Biochemist: The target is a cupin from unclassified Chloroflexota, possibly one domain of the protein.

Target sequence: MGSIVMRDFSRPDDVYEFVHGRSLVVRVSEAEEVWRSELEPGWNWDEDLEPYAEGATSCPMTHREYVVSGQIRYLTDEGTEVVGAPGDFLFISPGHRAWVVGDETCVLIDW

Starting minibinder: QSIEDIIIKMMKIAMKMMKKLMELNKKRSEDDDDDEDEEDEREQQVLMALLRKMLRQMIRLMKELQ

This is the structural model for those sequences.
């Protein structure tokens, strides 16, 4: 029963491609996985994710994420707005929309 | 907005996503229309991944209720 699990996104368990980006997934245990999302300029929730969210007008997920590079804007249904930049941790409740901002790919790690 | 309200909202969307997934699975198990199946297959895999991610999030929220 090992107490250390080390994973590497160059060897992901899954890769999911979207119109404006992709996500790599590594599994840490049966119940835990980490996503690295590489979101291109122009990526936004309304175009890239809303088609999968069947009837939702905003993202129904909670997020615990770290911004590796690039910038992403979040706007909550209640009107709170933040721009995450490299080095930021974001803890976000359901009910928000998001846009990659600027001309750099936004790289996020979320768990 | 309470944690219970959040979970209920997430569950409603997750149920609609599962319905869509079942419809995509049924389409693939019927014969014909091979060309359109590539887009449906990618959509199915992304939908499955997002649904799985969302279910894990709901489990975490339930544990926070304790």
């Amino acid at each position: 029963m090992g107490s250390i699990v080390m994973r590497d996104f160059s060897r992901p368990d899954d890769v999911y491609e979207f119109v404006h980006g992709r996500s790599l997934v590594v599994r840490v245990s049966e119940a835990e996985e980490v996503w690295r999302s590489e979101l291109e300029p122009g990526w936004n929730w309304d175009e890239d994710l809303e088609p999968y969210a069947e009837g939702a007008t905003s993202c129904p997920m909670t997020h615990r994420e770290y911004v590796v590079s690039g910038q992403i804007r979040y706007l909550t249904d209640e009107g709170t707005e933040v721009v995450g930049a490299p080095g930021d941790f974001l803890f976000i409740s359901p009910g928000h929309r998001a846009w990659v901002v600027g001309d750099e790919t936004c790289v996020l790690i979320d768990w | 907005q309470s944690i219970e309200d959040i979970i209920i909202k997430m569950m409603k969307i997750a149920m609609k996503m599962m319905k869509k997934l079942m419809e995509l699975n049924k389409k693939r198990s019927e014969d014909d229309d091979d060309d359109e199946d590539e887009e449906d297959e990618r959509e199915q895999q992304v939908l499955m991944a997002l649904l799985r991610k969302m279910l894990r999030q709901m489990i975490r929220l339930m544990k926070e209720l304790q």

Structural biologist: Every structure and effect on binding here is computed, not measured.

Biochemist: Would you keep or drop a variant with I13Q, K16R, R42L and L50K?

Structural biologist: Drop it; predicted binding suffers badly. Ile13, in the binder's first helix, starts against target Ala53, Ala56 and Pro60, and Leu50, in its second, against target Tyr52. Making both polar may spoil that packing, but the variant has no reliable pose to inspect.

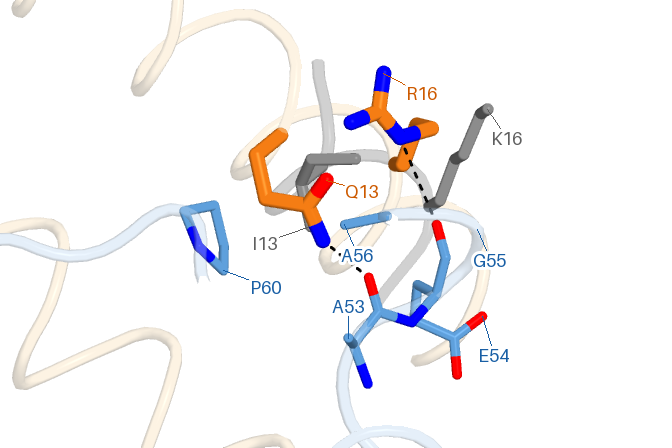
I13Q and K16R near target Ala53, Glu54 and Pro60, with old side chains gray, new ones orange and target residues blue. Each close-up shows one of several predicted models, with close polar atoms joined by dashes; the description keeps to bonds found in a majority of the models.

Biochemist: How do K9R, K16D, K20P and E43R affect binding strength?

Structural biologist: It is predicted to decrease. Arg9 gains a hydrogen bond to the backbone of target Pro94, but both lysines' packing against target Glu54 fades, along with Lys20's salt bridge. Arg43 only grazes target Tyr52, and proline may also disturb the first helix.

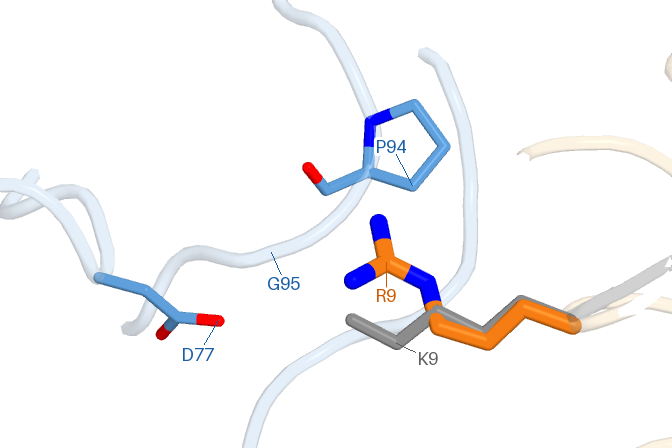
K9R near target Asp77 and Pro94.

Biochemist: Is binding preserved, improved or reduced following R52H?

Structural biologist: Improved, in the prediction, so we carry it forward. The arginine, in the second helix, sits near target Arg27, a like charge. Histidine keeps the hydrogen bond to target Tyr16, adds one to Glu33, and packs against Val25, Glu33 and Trp35. A compact, mostly neutral ring probably fits this strand surface with less repulsion.

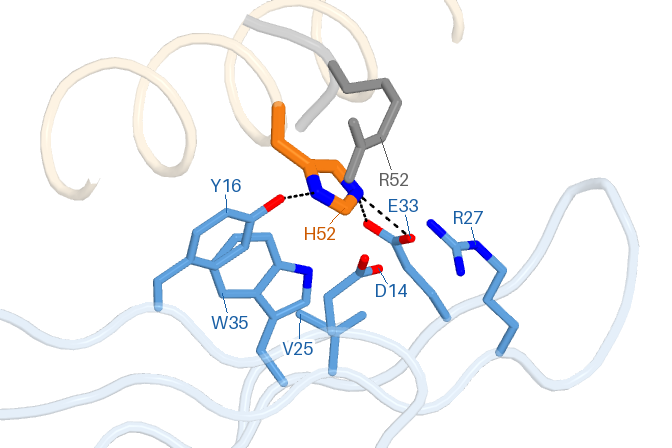
R52H among target Tyr16, Val25, Arg27, Glu33 and Trp35.

Biochemist: Does adding I13V cost affinity?

Structural biologist: No, predicted affinity is preserved. Valine is a carbon shorter but still reaches target Pro60. With nothing gained, Ile13 stays.

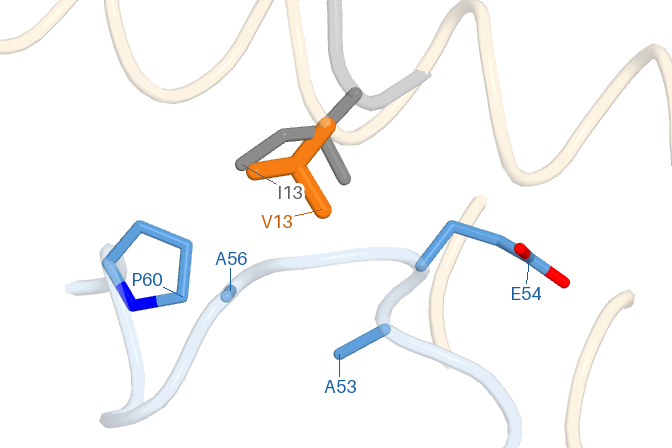
I13V beside target Pro60.

Biochemist: How do you rate I13M, L50S, R56N and Q57Y together?

Structural biologist: Harmful, the model suggests. Met13 adds contact with target Ala53, and Tyr57 another hydrogen bond to target Thr62. However, Ser50 gives up packing on target Leu49 and Tyr52, and Asn56 loses salt bridges to target Glu33 and Asp110. Those losses may outweigh the gains.

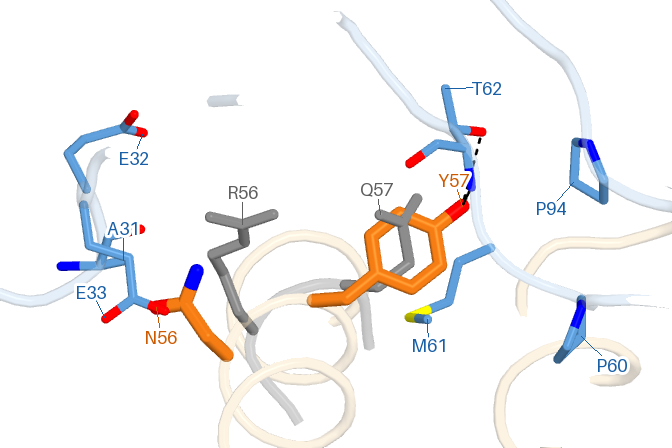
R56N and Q57Y near target Glu33, Met61 and Thr62.

Biochemist: Quick check on I13L: gain, loss or wash?

Structural biologist: A predicted wash. Leucine trades target Pro60 for Ala53 and Glu54, so this loop-facing position seems to accept several aliphatic shapes. We retain isoleucine.

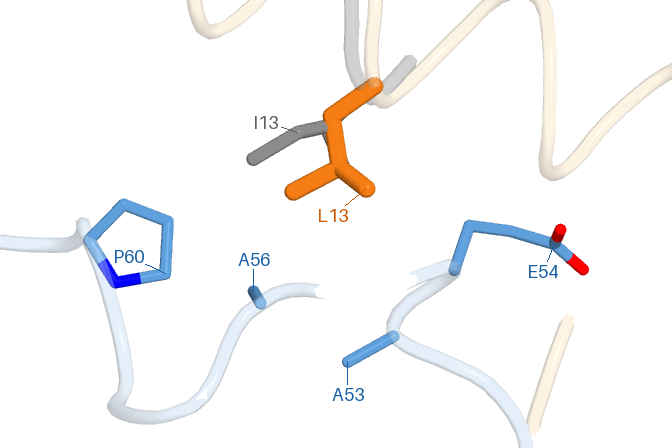
I13L near target Ala53, Glu54 and Pro60.

Biochemist: Would you keep L47Y with M48R?

Structural biologist: Keep it; modelled binding improves, making this the best design so far. Tyr47 maintains leucine's packing on target Tyr52 and reaches Glu54, adding a hydrogen bond that leucine cannot make. Arg48 lies against target Tyr16, as methionine does. The tyrosine is the likelier contributor, but neither change is tried alone.

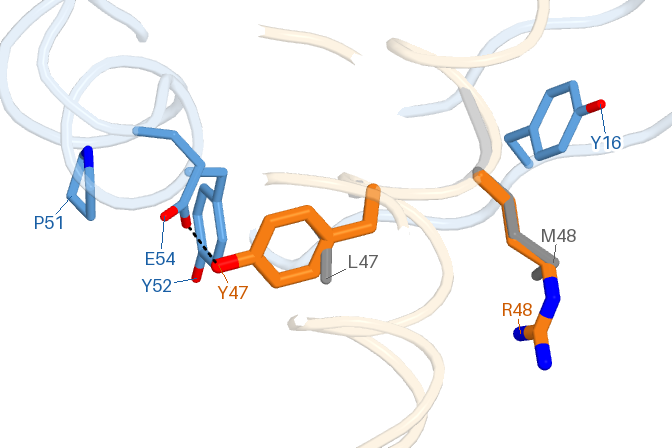
L47Y and M48R near target Tyr16, Tyr52 and Glu54.

Biochemist: What is the impact of R56T?

Structural biologist: Predicted binding is essentially unaffected. Arginine forms a salt bridge with target Glu33 and hydrogen bonds to the backbone of Glu30 and Ala31. Threonine still packs on Ala31 and Glu33 and hydrogen bonds to the latter, so the charge looks dispensable. Arg56 stays.

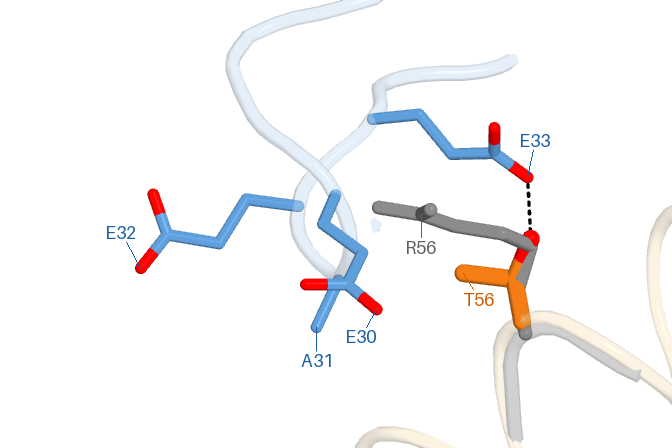
R56T beside target Glu30, Ala31 and Glu33.

Biochemist: Does K63M preserve, improve or reduce binding?

Structural biologist: It is expected to preserve it. Lys63, near the end of the second helix, only brushes target Ala31, and methionine finds no lasting partner. We leave the lysine.

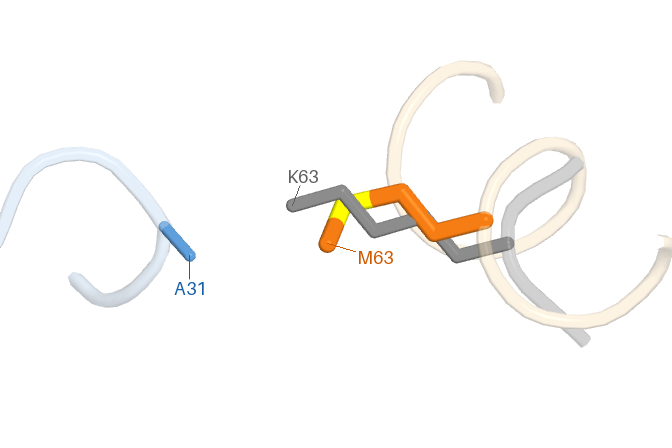
K63M near target Ala31.

Biochemist: Is affinity lost with M10R, V46D, A49D and Q57N?

Structural biologist: Yes, the predicted loss is large, and no dependable pose emerges. In the best design so far, Met10 rests on target Pro60 and Met61, Val46 on target Phe18 and Tyr52, and Ala49 on target Tyr16, Phe18 and Trp35. Burying charges against these nonpolar surfaces is probably costly.

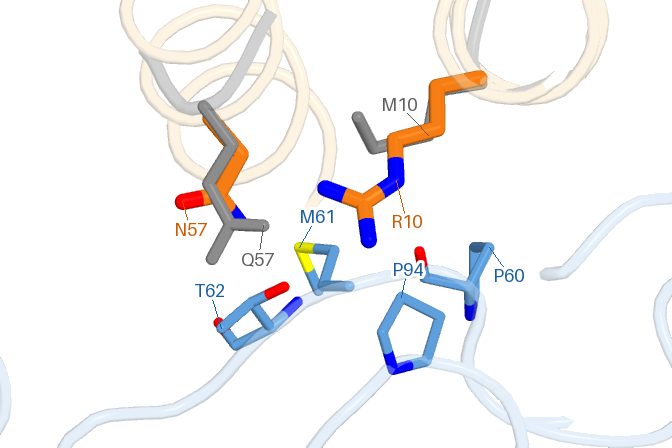
M10R and Q57N near target Pro60, Met61 and Thr62, with the variant laid onto the earlier design's pose.

Biochemist: What is your rating of M10L, Q45T, K53M and Q57D?

Structural biologist: Neutral by prediction, so none is adopted. Leu10 and Asp57 keep their predecessors' contacts, while Thr45 trades target Glu17 for Phe18. Met53 still packs on target Trp35 and Met61 but loses the salt bridge to Asp110. The binder's Arg56 picks up that aspartate, which may compensate.

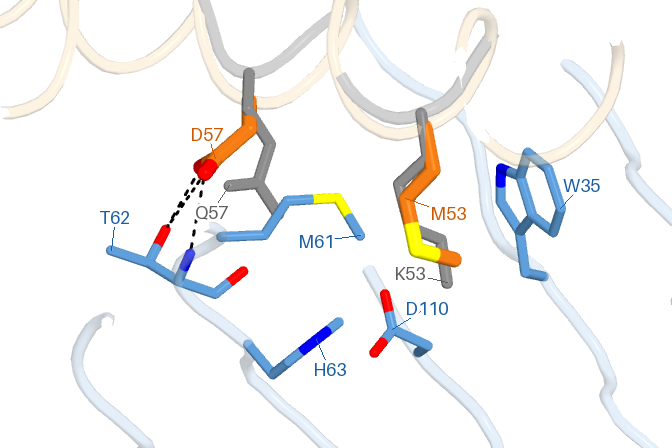
K53M and Q57D near target Trp35, Met61, Thr62 and Asp110.

Biochemist: And Q45V alone: gain, loss or wash?

Structural biologist: A wash, as computed. Valine cannot make glutamine's hydrogen bond to the backbone of target Glu17, but packs on Tyr16 and Phe18, apparently an even trade. Gln45 remains.

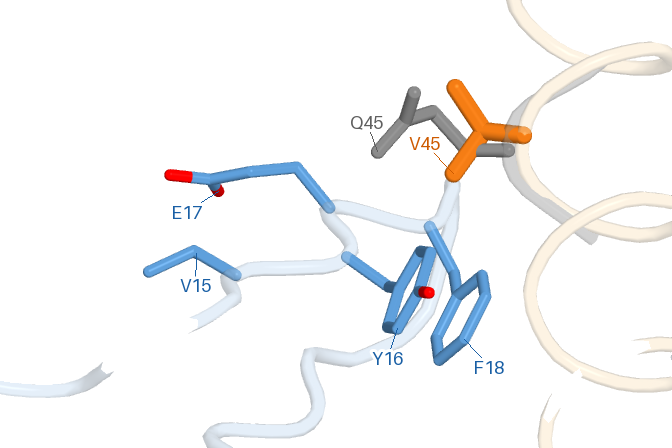
Q45V beside target Tyr16, Glu17 and Phe18.

Biochemist: Keep or drop E43D, Y47W, R48Y and L50E?

Structural biologist: Drop them; predicted binding falls sharply. Asp43 and Glu50 both lose contact with target Tyr52, and Glu50 puts a charge against target Leu49, plausibly a poor match. Trp47 packs on target Pro51 and Tyr52 but loses the hydrogen bond to Glu54. Tyr48 still meets target Tyr16.

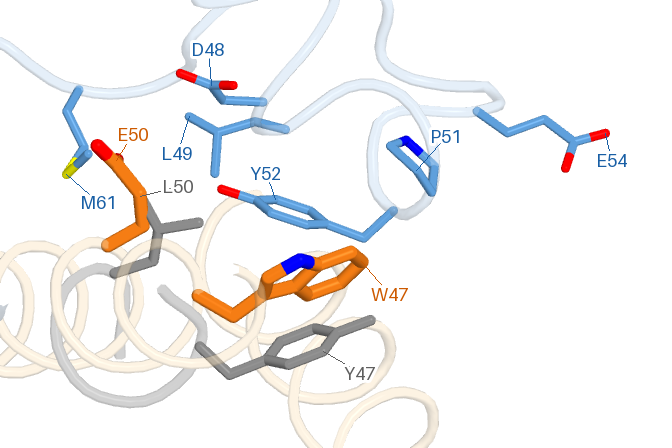
Y47W and L50E near target Leu49, Pro51, Tyr52 and Glu54.

Biochemist: What do E43D, Y47F, L50S and Q57A do to binding strength?

Structural biologist: They greatly reduce it in the model. Asp43 gains a hydrogen bond to target Tyr52, but Phe47, lacking the hydroxyl, lets go of target Glu54. Ser50 hardly reaches target Leu49, and Ala57 loses target Met61 and Thr62. The cost may be spread along the second helix.

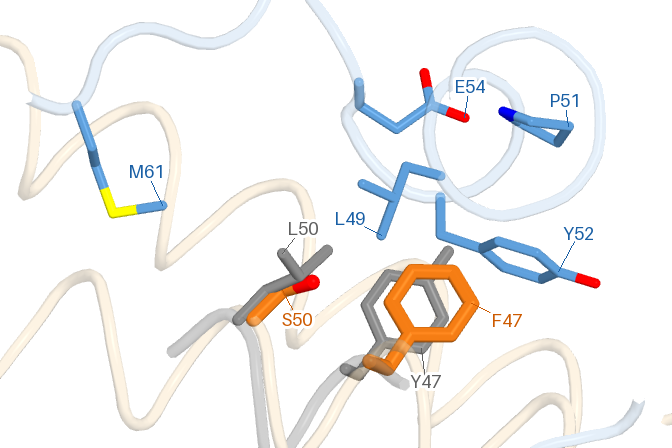
Y47F and L50S near target Leu49, Tyr52 and Glu54.

Biochemist: Is binding preserved, improved or reduced by K20A with Y47A?

Structural biologist: Reduced, according to the prediction. Both original side chains touch target Glu54, and Tyr47 also lies against target Tyr52. The alanines are too short for more than glancing contact, which probably loosens the hold on this region.

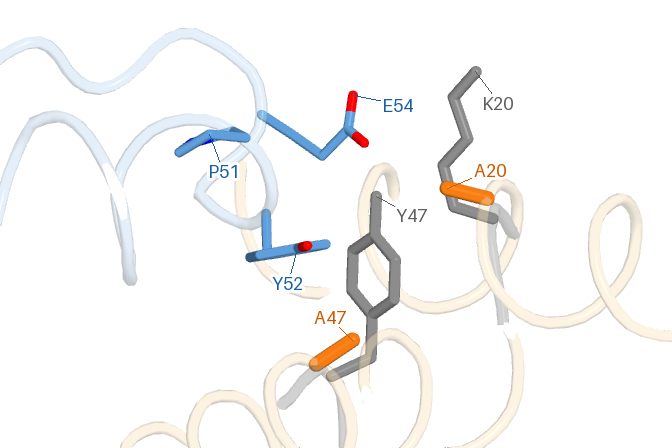
Y47A and K20A near target Tyr52 and Glu54.

Biochemist: Does the variant with V46M and L50Y lose affinity?

Structural biologist: Yes, a loss is predicted. Met46 reaches target Trp43, Asp48 and Leu49, and Tyr50 reaches target Trp45, Cys59 and Met61. Yet both leave target Tyr52, and the binder's Lys20 and Tyr47 lose interactions with target Glu54. The added bulk may shift the binder.

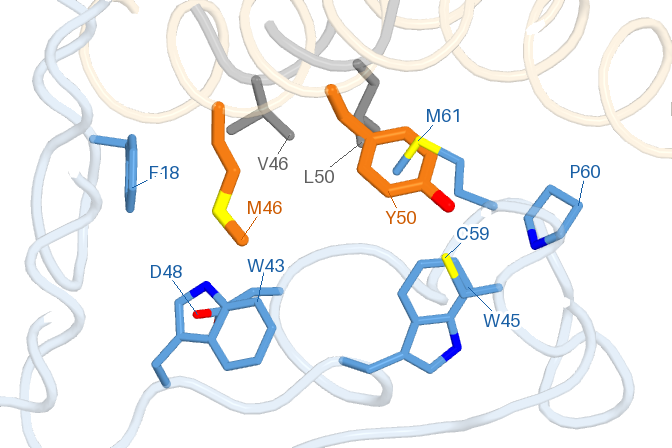
L50Y and V46M near target Phe18, Trp43, Trp45 and Met61.

Biochemist: How would you rate M22E, E43D, A49M and Q57N?

Structural biologist: Beneficial by prediction; all four carry forward. Met49 meets the same aromatics as alanine, target Tyr16, Phe18 and Trp35, and may fill the space better. Asp43 adds a hydrogen bond to target Tyr52, and Asn57 adds one to target Thr62. Position 22 makes no stable target contact either way. No single change earns the credit, and Asp43 and Asn57 also appear in losing rounds.

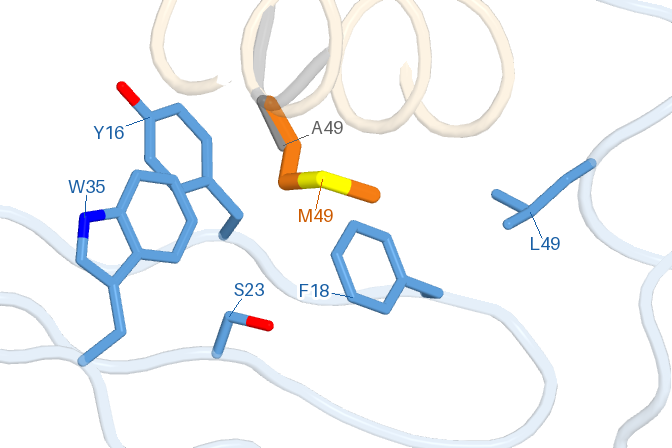
A49M among target Tyr16, Phe18 and Trp35.

Biochemist: Gain, loss or wash for M10D, R48L, M49W and N57G?

Structural biologist: A predicted loss. Leu48 stays on target Tyr16, and Trp49 adds target Leu49, Met61 and a hydrogen bond to Ser23. But Asp10 largely leaves target Pro60 and Met61, and Gly57 loses both hydrogen bonds to target Thr62 and may weaken the helix. Any benefit from tryptophan could be masked.

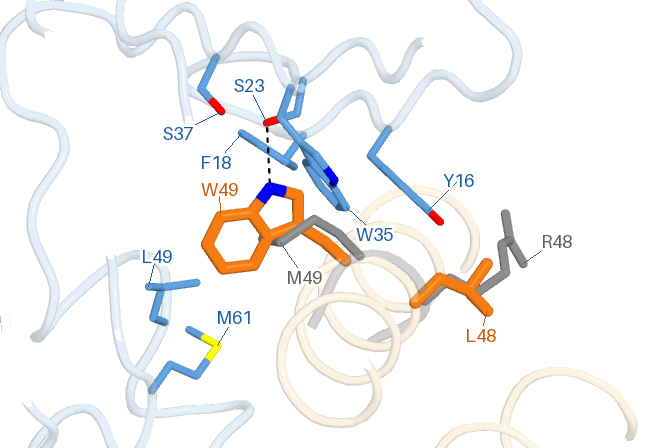
M49W and R48L near target Tyr16, Phe18, Ser23 and Trp35.

Biochemist: Which design comes out best overall?

Structural biologist: The one combining M22E, E43D, L47Y, M48R, A49M, R52H and Q57N. It is predicted to bind far better than the start, with a confidently modelled interface.

Final sequence: QSIEDIIIKMMKIAMKMMKKLEELNKKRSEDDDDDEDEEDERDQQVYRMLLHKMLRNMIRLMKELQ

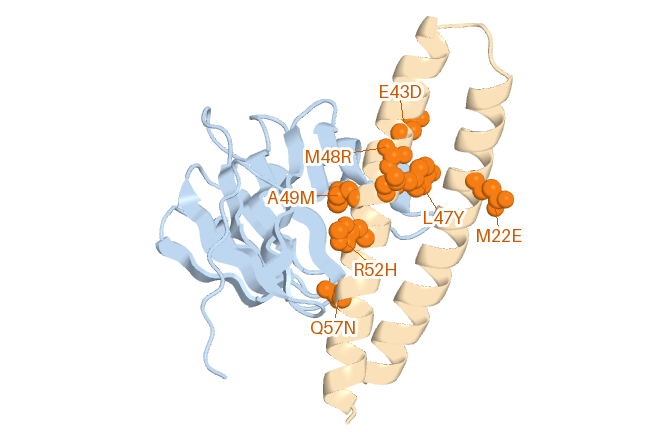
The whole final complex, with the target pale blue, the binder pale orange and side chains that differ from the start as orange spheres.

Biochemist: What does this target want from a binder?

Structural biologist: The predictions favor a second helix with nonpolar side chains at 46, 49 and 50, covering target Tyr16, Phe18, Trp35, Leu49 and Tyr52. They favor histidine at binder position 52, the only improvement isolated by a single change, and tyrosine at 47, bridging target Tyr52 and Glu54. Position 57 seems to want a polar group that hydrogen bonds to target Thr62. In the first helix, the favored pattern is nonpolar residues at 10 and 13 near target Pro60, and lysines at 16 and 20 against target Glu54. Positions 45, 56 and 63 tolerate the single changes tried.

The predictions disfavor charges at 10, 46, 49 and 50, and shortening 47 or 57 until they lose contact. Leucine is the safest choice at 50, since every round replacing it fares worse. These warnings all come from combined changes, so each position's share remains an inference.